# Tuning a minibinder against TsaE

Our target is the tRNA threonylcarbamoyladenosine biosynthesis protein TsaE from Sulfurospirillum.

Here is the target sequence: MKEKIFEAGLNELEDICKFLLEILKTEGIVLLEGDLAAGKTTLVKAFARYLHLDVSKVSSPTFSIMNEYEDKIRHYDIYQKGINGFLQSGLLETLGEKDRYYFIEWADEEFETMLKNMGFDYVKVVIETKEKKRIYKVNVDAYTQSR

And here is the starting minibinder: PPPGEPLSLDEFKRELRRIMGPNNPRAERLIRLLDRRLGGFPEAERRRRVAYARLMVIYGMADFRPYVAAGLERRARQ

This is the structural model for those sequences.
């Protein structure tokens, strides 16, 4: 089982970002799962900061469908329309560029199944709130042996 | 119409260029994605994955959704 668990406050995300970067190297997909206000967008901002990018524009792309930060991070939120909206908006082909990280908030089981069937590697991060901290469960099962 | 043998990756890439037109940047982005994600599989498995990918890609094209819906009844488990 390739799952790593981090317990961290919102300002303590560097170890998680370092781990994600060790897995992803120069590119890759991260699925973010968690309830409203669990810290999904905050993790995207922390990762952008870890890469020394300008984080002033990092926000949930609910209305824009996809945000892109400095040609390095593409950030998606599929809460409202799910996989069908993602496909109908032409976003599938946006996952194919080299040297980019893709963060997808609210991906469901059907979206994850699509990624598996199309041969994508991805990391899944499940964020849970526990008292005054958040628990980040980073699952890399889909990353190690395809290809 | 019922499909024949599942398309190869090269055949699907040619189909995309025919449907979307020559020199279409969206088609070329899809083709790059398909090469990167499907090109490494053995041929029999690659054809199954191409069949799945084709349904997903064409489903996202508004003009072709009725045709994909008709095909999904026969290919949902490919």

Every complex we discuss is a computed model, and every binding outcome is a prediction drawn from it, not a measurement.

## The contact faces of helices 2 and 3

We begin with Arg36Lys, Tyr52Arg and Ala53Tyr in the binder, and predicted binding goes sharply down. Originally, Arg36 on helix 2 forms a salt bridge with target Glu27, while Tyr52 and Ala53 on helix 3 rest against target Met118. The mutant has no reliable placement, so we cannot single out a cause. The starting design remains our incumbent, the design to beat.

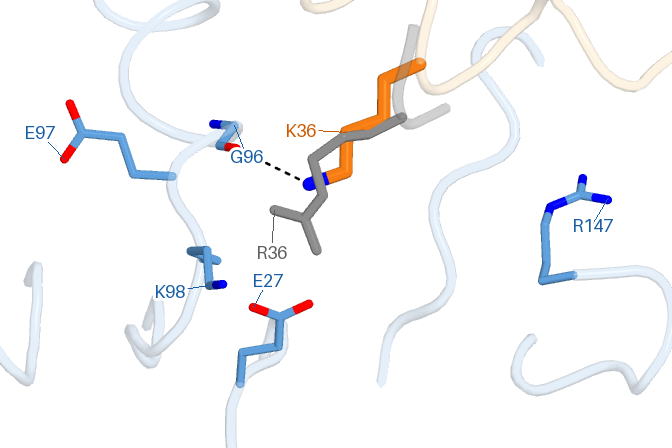
Arg36Lys near target Glu27, Gly96 and Lys98, with the old side chain gray, the new one orange and target residues blue. Each close-up shows one of several predicted models, with close polar atoms joined by dashes; the text counts only contacts that most of the models share.

With Leu33Phe, Arg36Tyr and Ala53Ile, binding is expected to decrease relative to the incumbent. Leu33 on helix 2 normally nestles against target Leu92, Gly96 and Phe120. Extra bulk and the loss of the binder's Arg36 charge could both matter, but the modelled complex is too uncertain to tell.

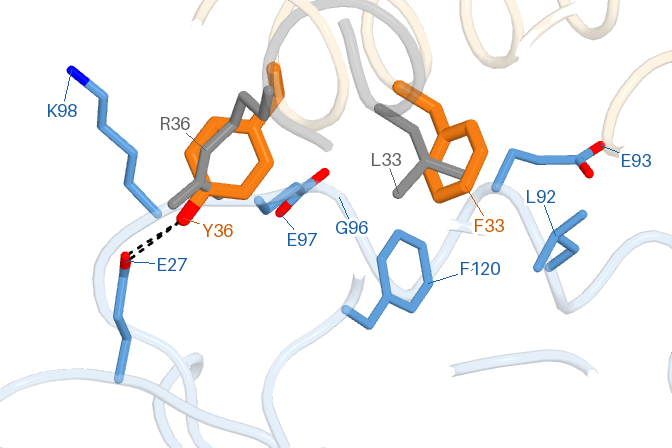
Leu33Phe and Arg36Tyr near target Glu27, Leu92, Gly96 and Phe120.

Now take Arg37Gly. Its predicted interface is likely better than the incumbent's. The helix 2 arginine leans on target Phe120, whereas glycine only grazes target Met118, Gly119 and Phe120. Perhaps this greasy patch is a poor home for a long, charged side chain. We carry Gly37 forward.

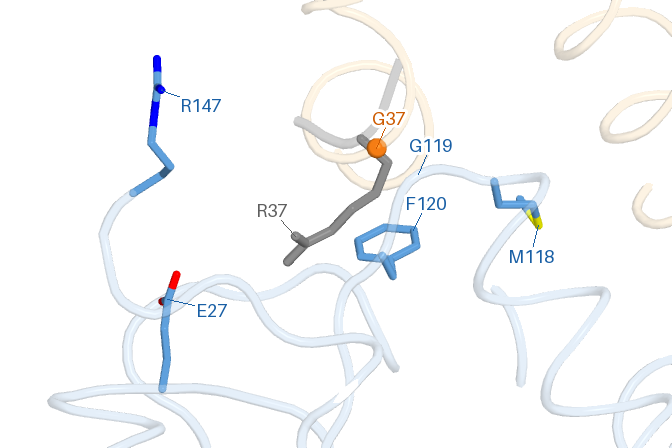
Arg37Gly near target Met118, Gly119, Phe120 and Arg147.

The binder bearing Met56Phe is predicted to underperform the incumbent. Either side chain reaches from helix 3 to target Leu87 and Met114, but with phenylalanine, binder Tyr52 loses its contact with target Met118. A rigid ring may disturb packing that flexible methionine accommodates.

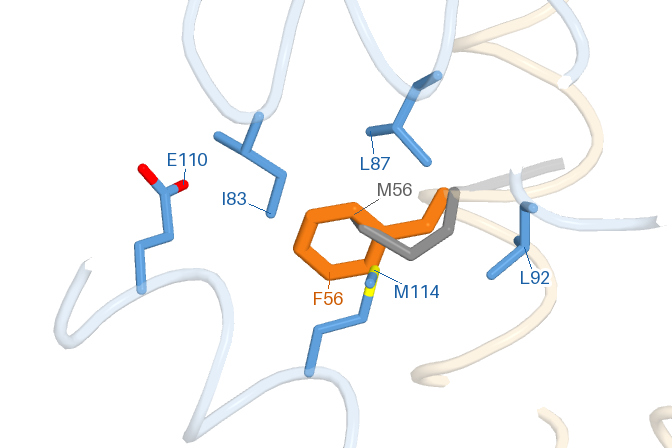
Met56Phe near target Leu87, Leu92 and Met114.

## Helix 3 and the segments flanking it

The pair Ile58Leu and Asp63Glu is predicted to enhance affinity. These positions, on helices 3 and 4, make no lasting contact with the target before or after, so contacts do not explain the gain. Both new residues generally favor helices more than the old ones, which might help. Both join the incumbent.

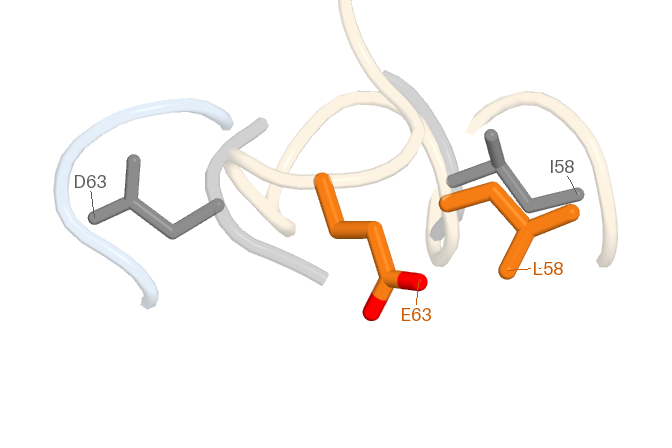
Ile58Leu and Asp63Glu, with no target residue close enough to draw.

Gly40Ala, Phe41Tyr and Val57Leu together probably make a much worse binder, by prediction. In the binder's loop, position 40 stops brushing target Arg147, while Tyr41 keeps the contact with target Gly119. Position 57 still skims target Leu92. Elsewhere, binder Gly60 gains a backbone hydrogen bond to target Gln88, but binder Tyr59 releases that glutamine and binder Met56 leaves target Leu87. We cannot apportion the blame.

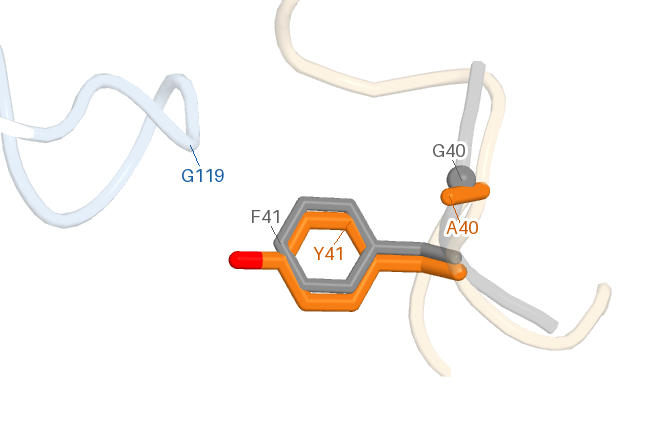
Gly40Ala and Phe41Tyr beside target Gly119.

Next come Gly40Asp and Ala62Phe, and predicted binding falls steeply. Neither new residue holds on to the target, and binder Arg65 on helix 4 stops resting against target Gln88. Both mutants replacing the binder's Gly40 fare badly, so the loop may need glycine's flexibility, though neither isolates that change.

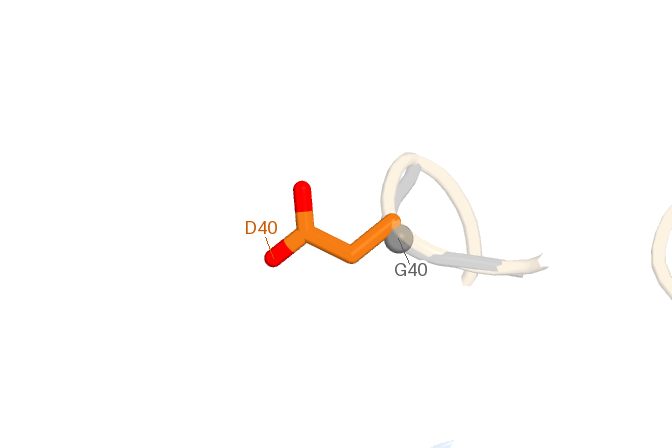
Gly40Asp, with no target residue close enough to draw.

Once we introduce Gly60Ser, Met61Ile and Ala69Ile, binding is expected to increase. At the end of helix 3, Gly60 has only glancing contacts, whereas Ser60 settles against target Leu87 and Leu92. Binder Met56 trades target Leu87 for Met118. The isoleucines, in the following loop and helix 4, make no steady contact. Serine may fill a small gap, but the credit belongs to the trio, and we keep all three.

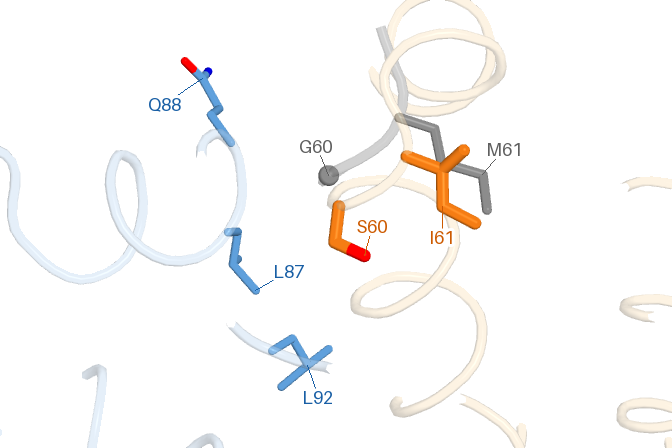
Gly60Ser and Met61Ile, with target Leu87, Gln88 and Leu92.

## Around the target's Phe120 and Glu93

For Leu34Phe, the predicted interface is likely far worse than the incumbent's. On helix 2, leucine just reaches target Met118, while phenylalanine presses against both Met118 and Phe120. Yet binder Arg29 and Arg32 lose their salt bridges to target Glu93 and Glu97. The ring seems to gain local packing by displacing the helix.

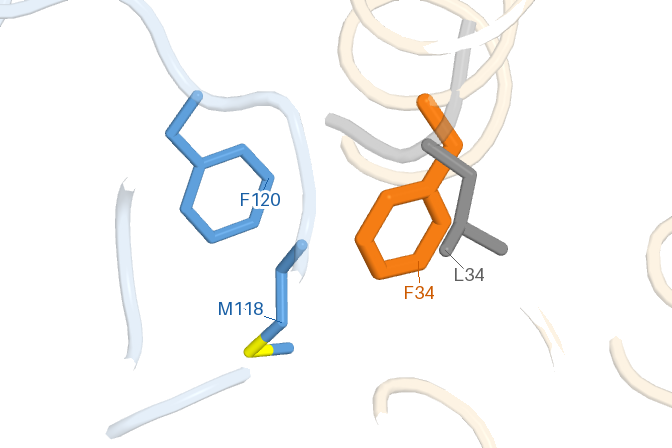
Leu34Phe near target Met118 and Phe120, with the old binder laid onto the new pose.

The binder bearing Arg49Leu is predicted to fall far short of the incumbent. From helix 3, Arg49 hydrogen-bonds to the backbone of target Lys116 and Asn117. Leucine's side chain cannot do that, and no dependable binding arrangement emerges, suggesting that these bonds help anchor the binder.

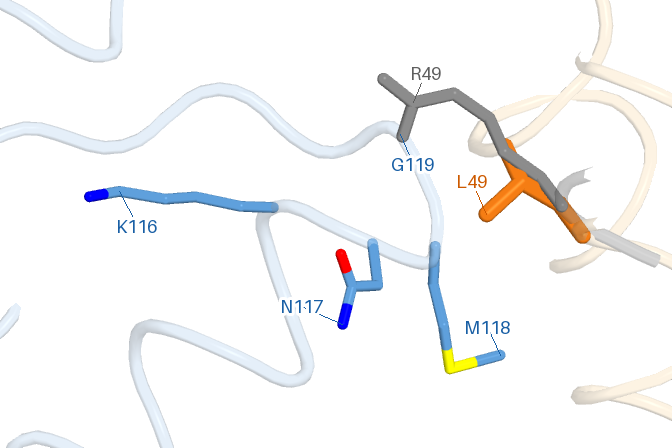
Arg49Leu laid onto the earlier design's pose, near target Lys116 and Asn117.

Arg29Asn comes out as affinity-lowering in the prediction. Arg29 on helix 2 lies against target Glu93 and pairs with its charge; the shorter, neutral asparagine hardly reaches it. Binder Arg32 also exchanges its salt bridge to target Glu97 for contacts with target Gly96 and Lys98, while binder Arg36 lets go of that glycine. This acidic stretch appears to reward both reach and positive charge.

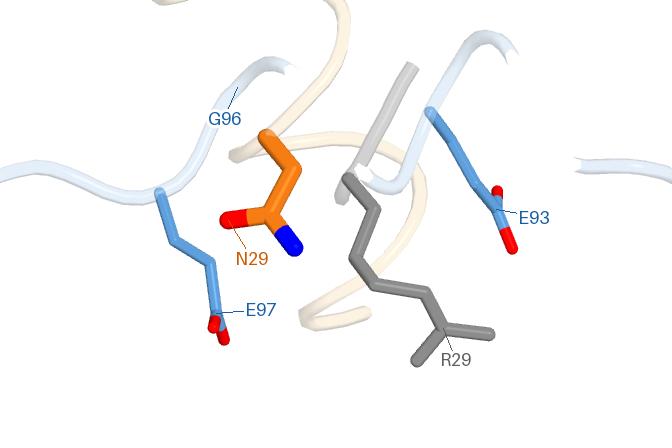
Arg29Asn near target Glu93, Gly96 and Glu97.

## The target's surface from Asn84 to Gly96

Val57Leu, Tyr59Lys and Ser60Ala, all on helix 3, probably give a far weaker binder as modelled. Tyr59 hydrogen-bonds to target Asn84 and Gln88 and lies against target Leu87; lysine keeps none of this. Ala60 retains target Leu87 but loses Leu92. Removing the tyrosine is a plausible cause, although three simultaneous replacements leave that open.

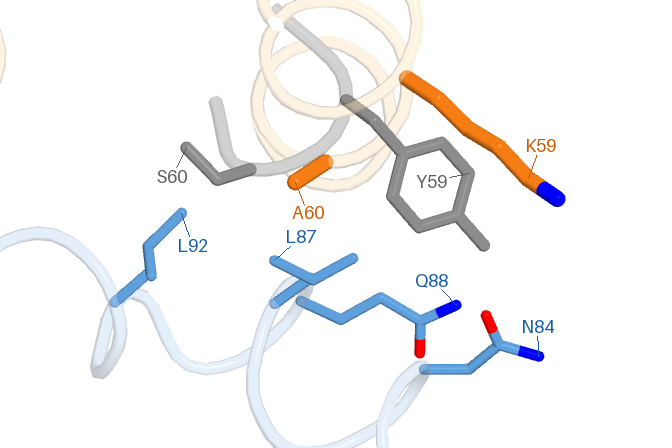
Tyr59Lys and Ser60Ala near target Asn84, Leu87, Gln88 and Leu92.

With Leu33Arg alone, predicted binding goes down a long way. Leu33 sits among target Leu92, Leu95, Gly96 and Phe120. Arginine keeps the Phe120 contact, reaches target Ile29 and hydrogen-bonds to the Leu95 backbone, but binder Arg29 and Arg32 lose their salt bridges. Accommodating a charge in this nonpolar patch apparently shifts helix 2.

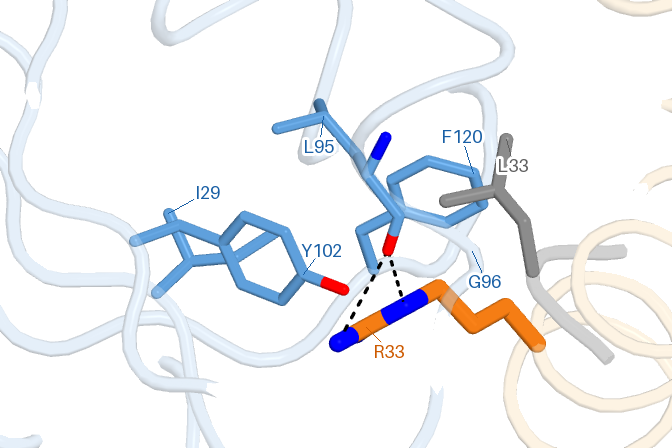
Leu33Arg near target Ile29, Leu95 and Phe120, with the old binder laid onto the new pose.

## The target's Met118 and neighboring patches

For Leu38Ala, the computed interface is likely much poorer than the incumbent's. Leu38 on helix 2 rests on target Met118, and alanine makes no steady contact. Binder Leu33 also loses target Leu95 and Gly96, and binder Arg36 loses its bridge to target Glu27. Leucine may therefore help seat the whole helix.

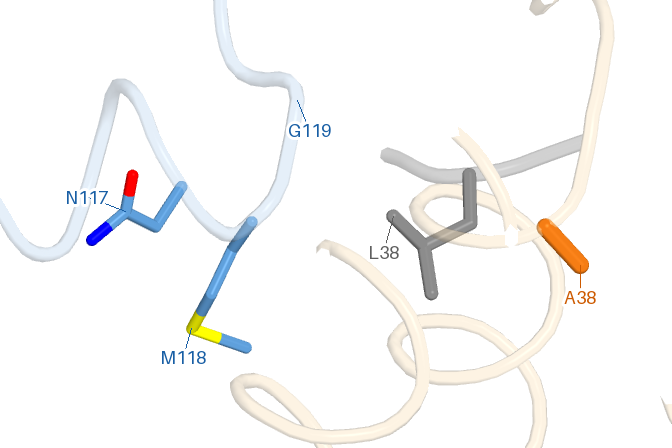
Leu38Ala near target Asn117, Met118 and Gly119.

The binder carrying Leu33Tyr and Tyr59Phe is predicted to trail the incumbent badly, and its placement is uncertain. One replacement puts a larger, more polar group where leucine meets target Leu92 and Phe120. The other removes the hydroxyl available to target Asn84 and Gln88. Either could be responsible.

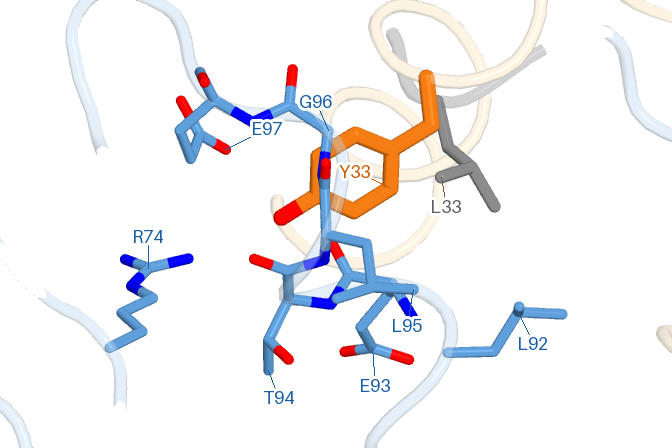
Leu33Tyr laid onto the earlier design's pose, near target Leu92, Leu95 and Gly96.

Tyr52Gln is predicted to lower affinity. The helix 3 tyrosine spans target Met114, Asn117 and Met118. Glutamine stays against Asn117 and adds a hydrogen bond, but abandons both methionines, and binder Met56 loses target Met118 too. The new bond apparently cannot repay the lost nonpolar packing.

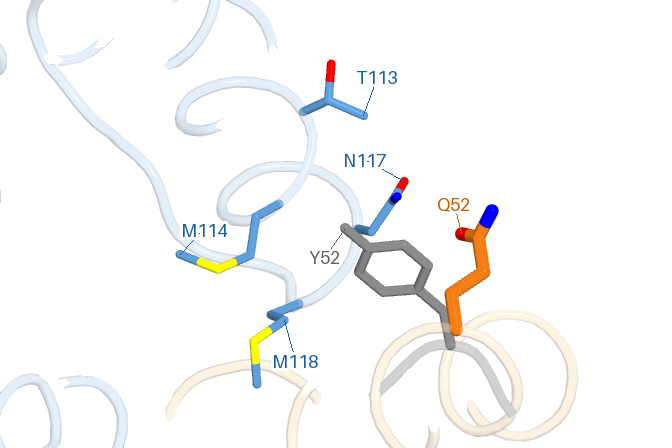
Tyr52Gln near target Met114, Asn117 and Met118.

Arg49His is modelled as probably a worse binder. Histidine keeps the hydrogen bond to the backbone of target Asn117 but misses Lys116. New contacts from binder Leu38 and Phe41 around target Met118 do not make up the difference. The loss is milder than with leucine here, consistent with a partly preserved anchor.

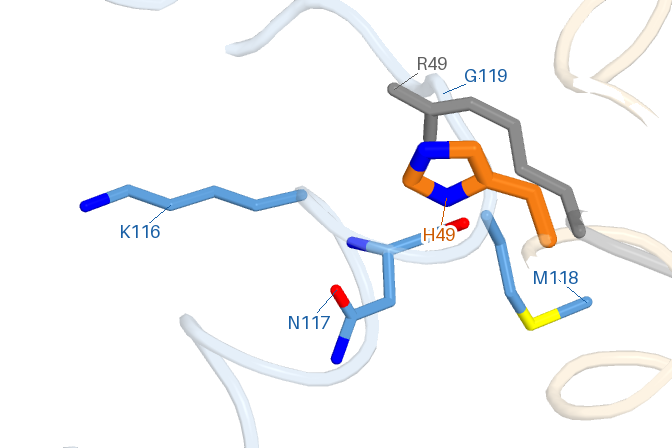
Arg49His near target Lys116, Asn117 and Met118.

When we combine Leu38Phe and Ala53Gly, predicted binding drops sharply. Phe38 still meets target Met118, as leucine does, but Gly53 scarcely touches that methionine, where alanine sits against it. This modest change in contacts hardly explains so large a loss; the ring may crowd its neighbors, or glycine may loosen helix 3.

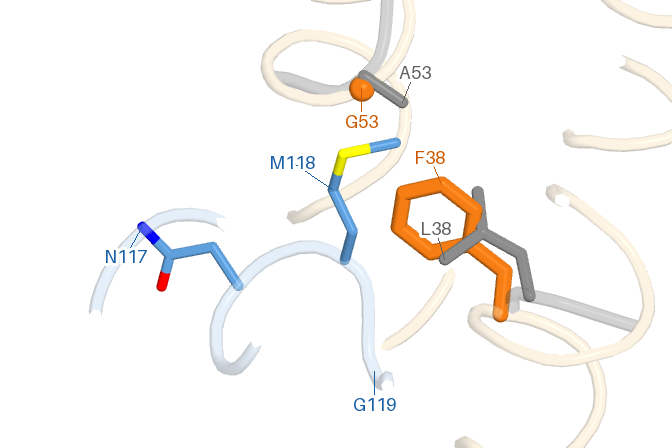
Leu38Phe and Ala53Gly near target Asn117, Met118 and Gly119.

With Leu34Gln and Tyr52Glu, binding is expected to decrease greatly relative to the incumbent. Leu34 grazes target Met118, and Tyr52 covers it along with target Met114. Polar and charged substitutes plausibly suit this oily surface poorly, but without a trustworthy complex we cannot trace their contacts.

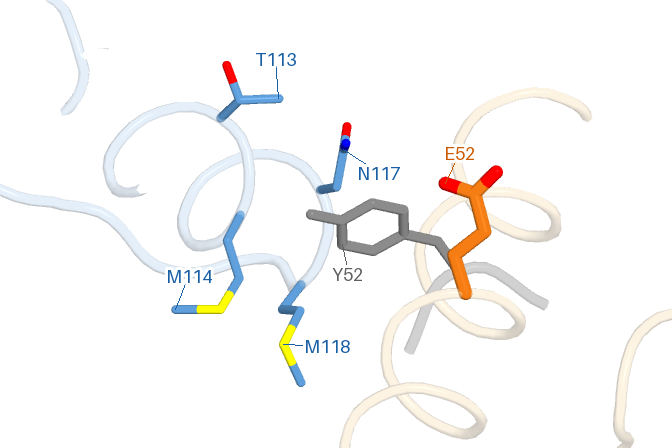
Tyr52Glu laid onto the earlier design's pose, near target Met114, Asn117 and Met118.

## The interface as a whole

Our best design carries Arg37Gly, Ile58Leu, Gly60Ser, Met61Ile, Asp63Glu and Ala69Ile. It is predicted to bind far better than the starting design, and its interface is modelled with confidence.

Here is its sequence: PPPGEPLSLDEFKRELRRIMGPNNPRAERLIRLLDRGLGGFPEAERRRRVAYARLMVLYSIAEFRPYVIAGLERRARQ

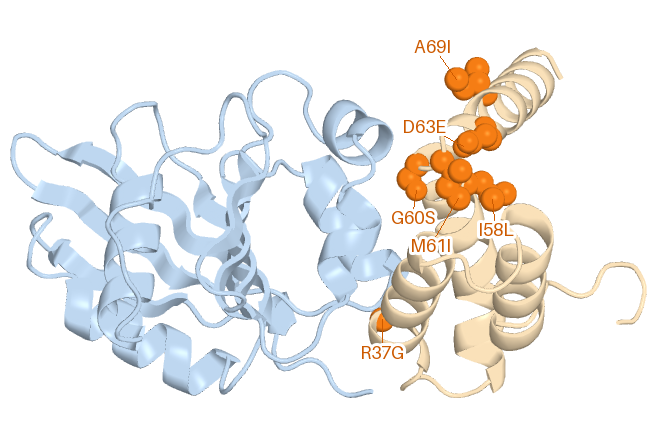
The final complex, with the target pale blue, the binder pale orange and side chains that differ from the start as orange spheres.

So what does TsaE want from a binder? On helix 2, the predictions favor arginines at 26, 29, 32 and 36, facing target Glu93, Glu97 and Glu27. They favor leucines at 33 and 38 for the nonpolar surface, and glycine at 37, whose backbone hydrogen-bonds to target Arg147 in the final model.

On helix 3, they favor Arg49 reaching the target's backbone, with aromatic Tyr52, small Ala53 and flexible Met56 gathered around target Met118. Farther along, binder Tyr59 and Arg65 supply hydrogen bonds around target Gln88, and a compact Ser60 fits against target Leu87 and Leu92.

The predictions argue against charge at binder position 33, phenylalanine at 34 or 56, and shorter side chains at 29, 38, 49 or 52. Less certainly, they discourage replacing the binder's Gly40 or Tyr59. Above all, they favor nonpolar side chains sized to fit while leaving the surrounding salt bridges and hydrogen bonds in place.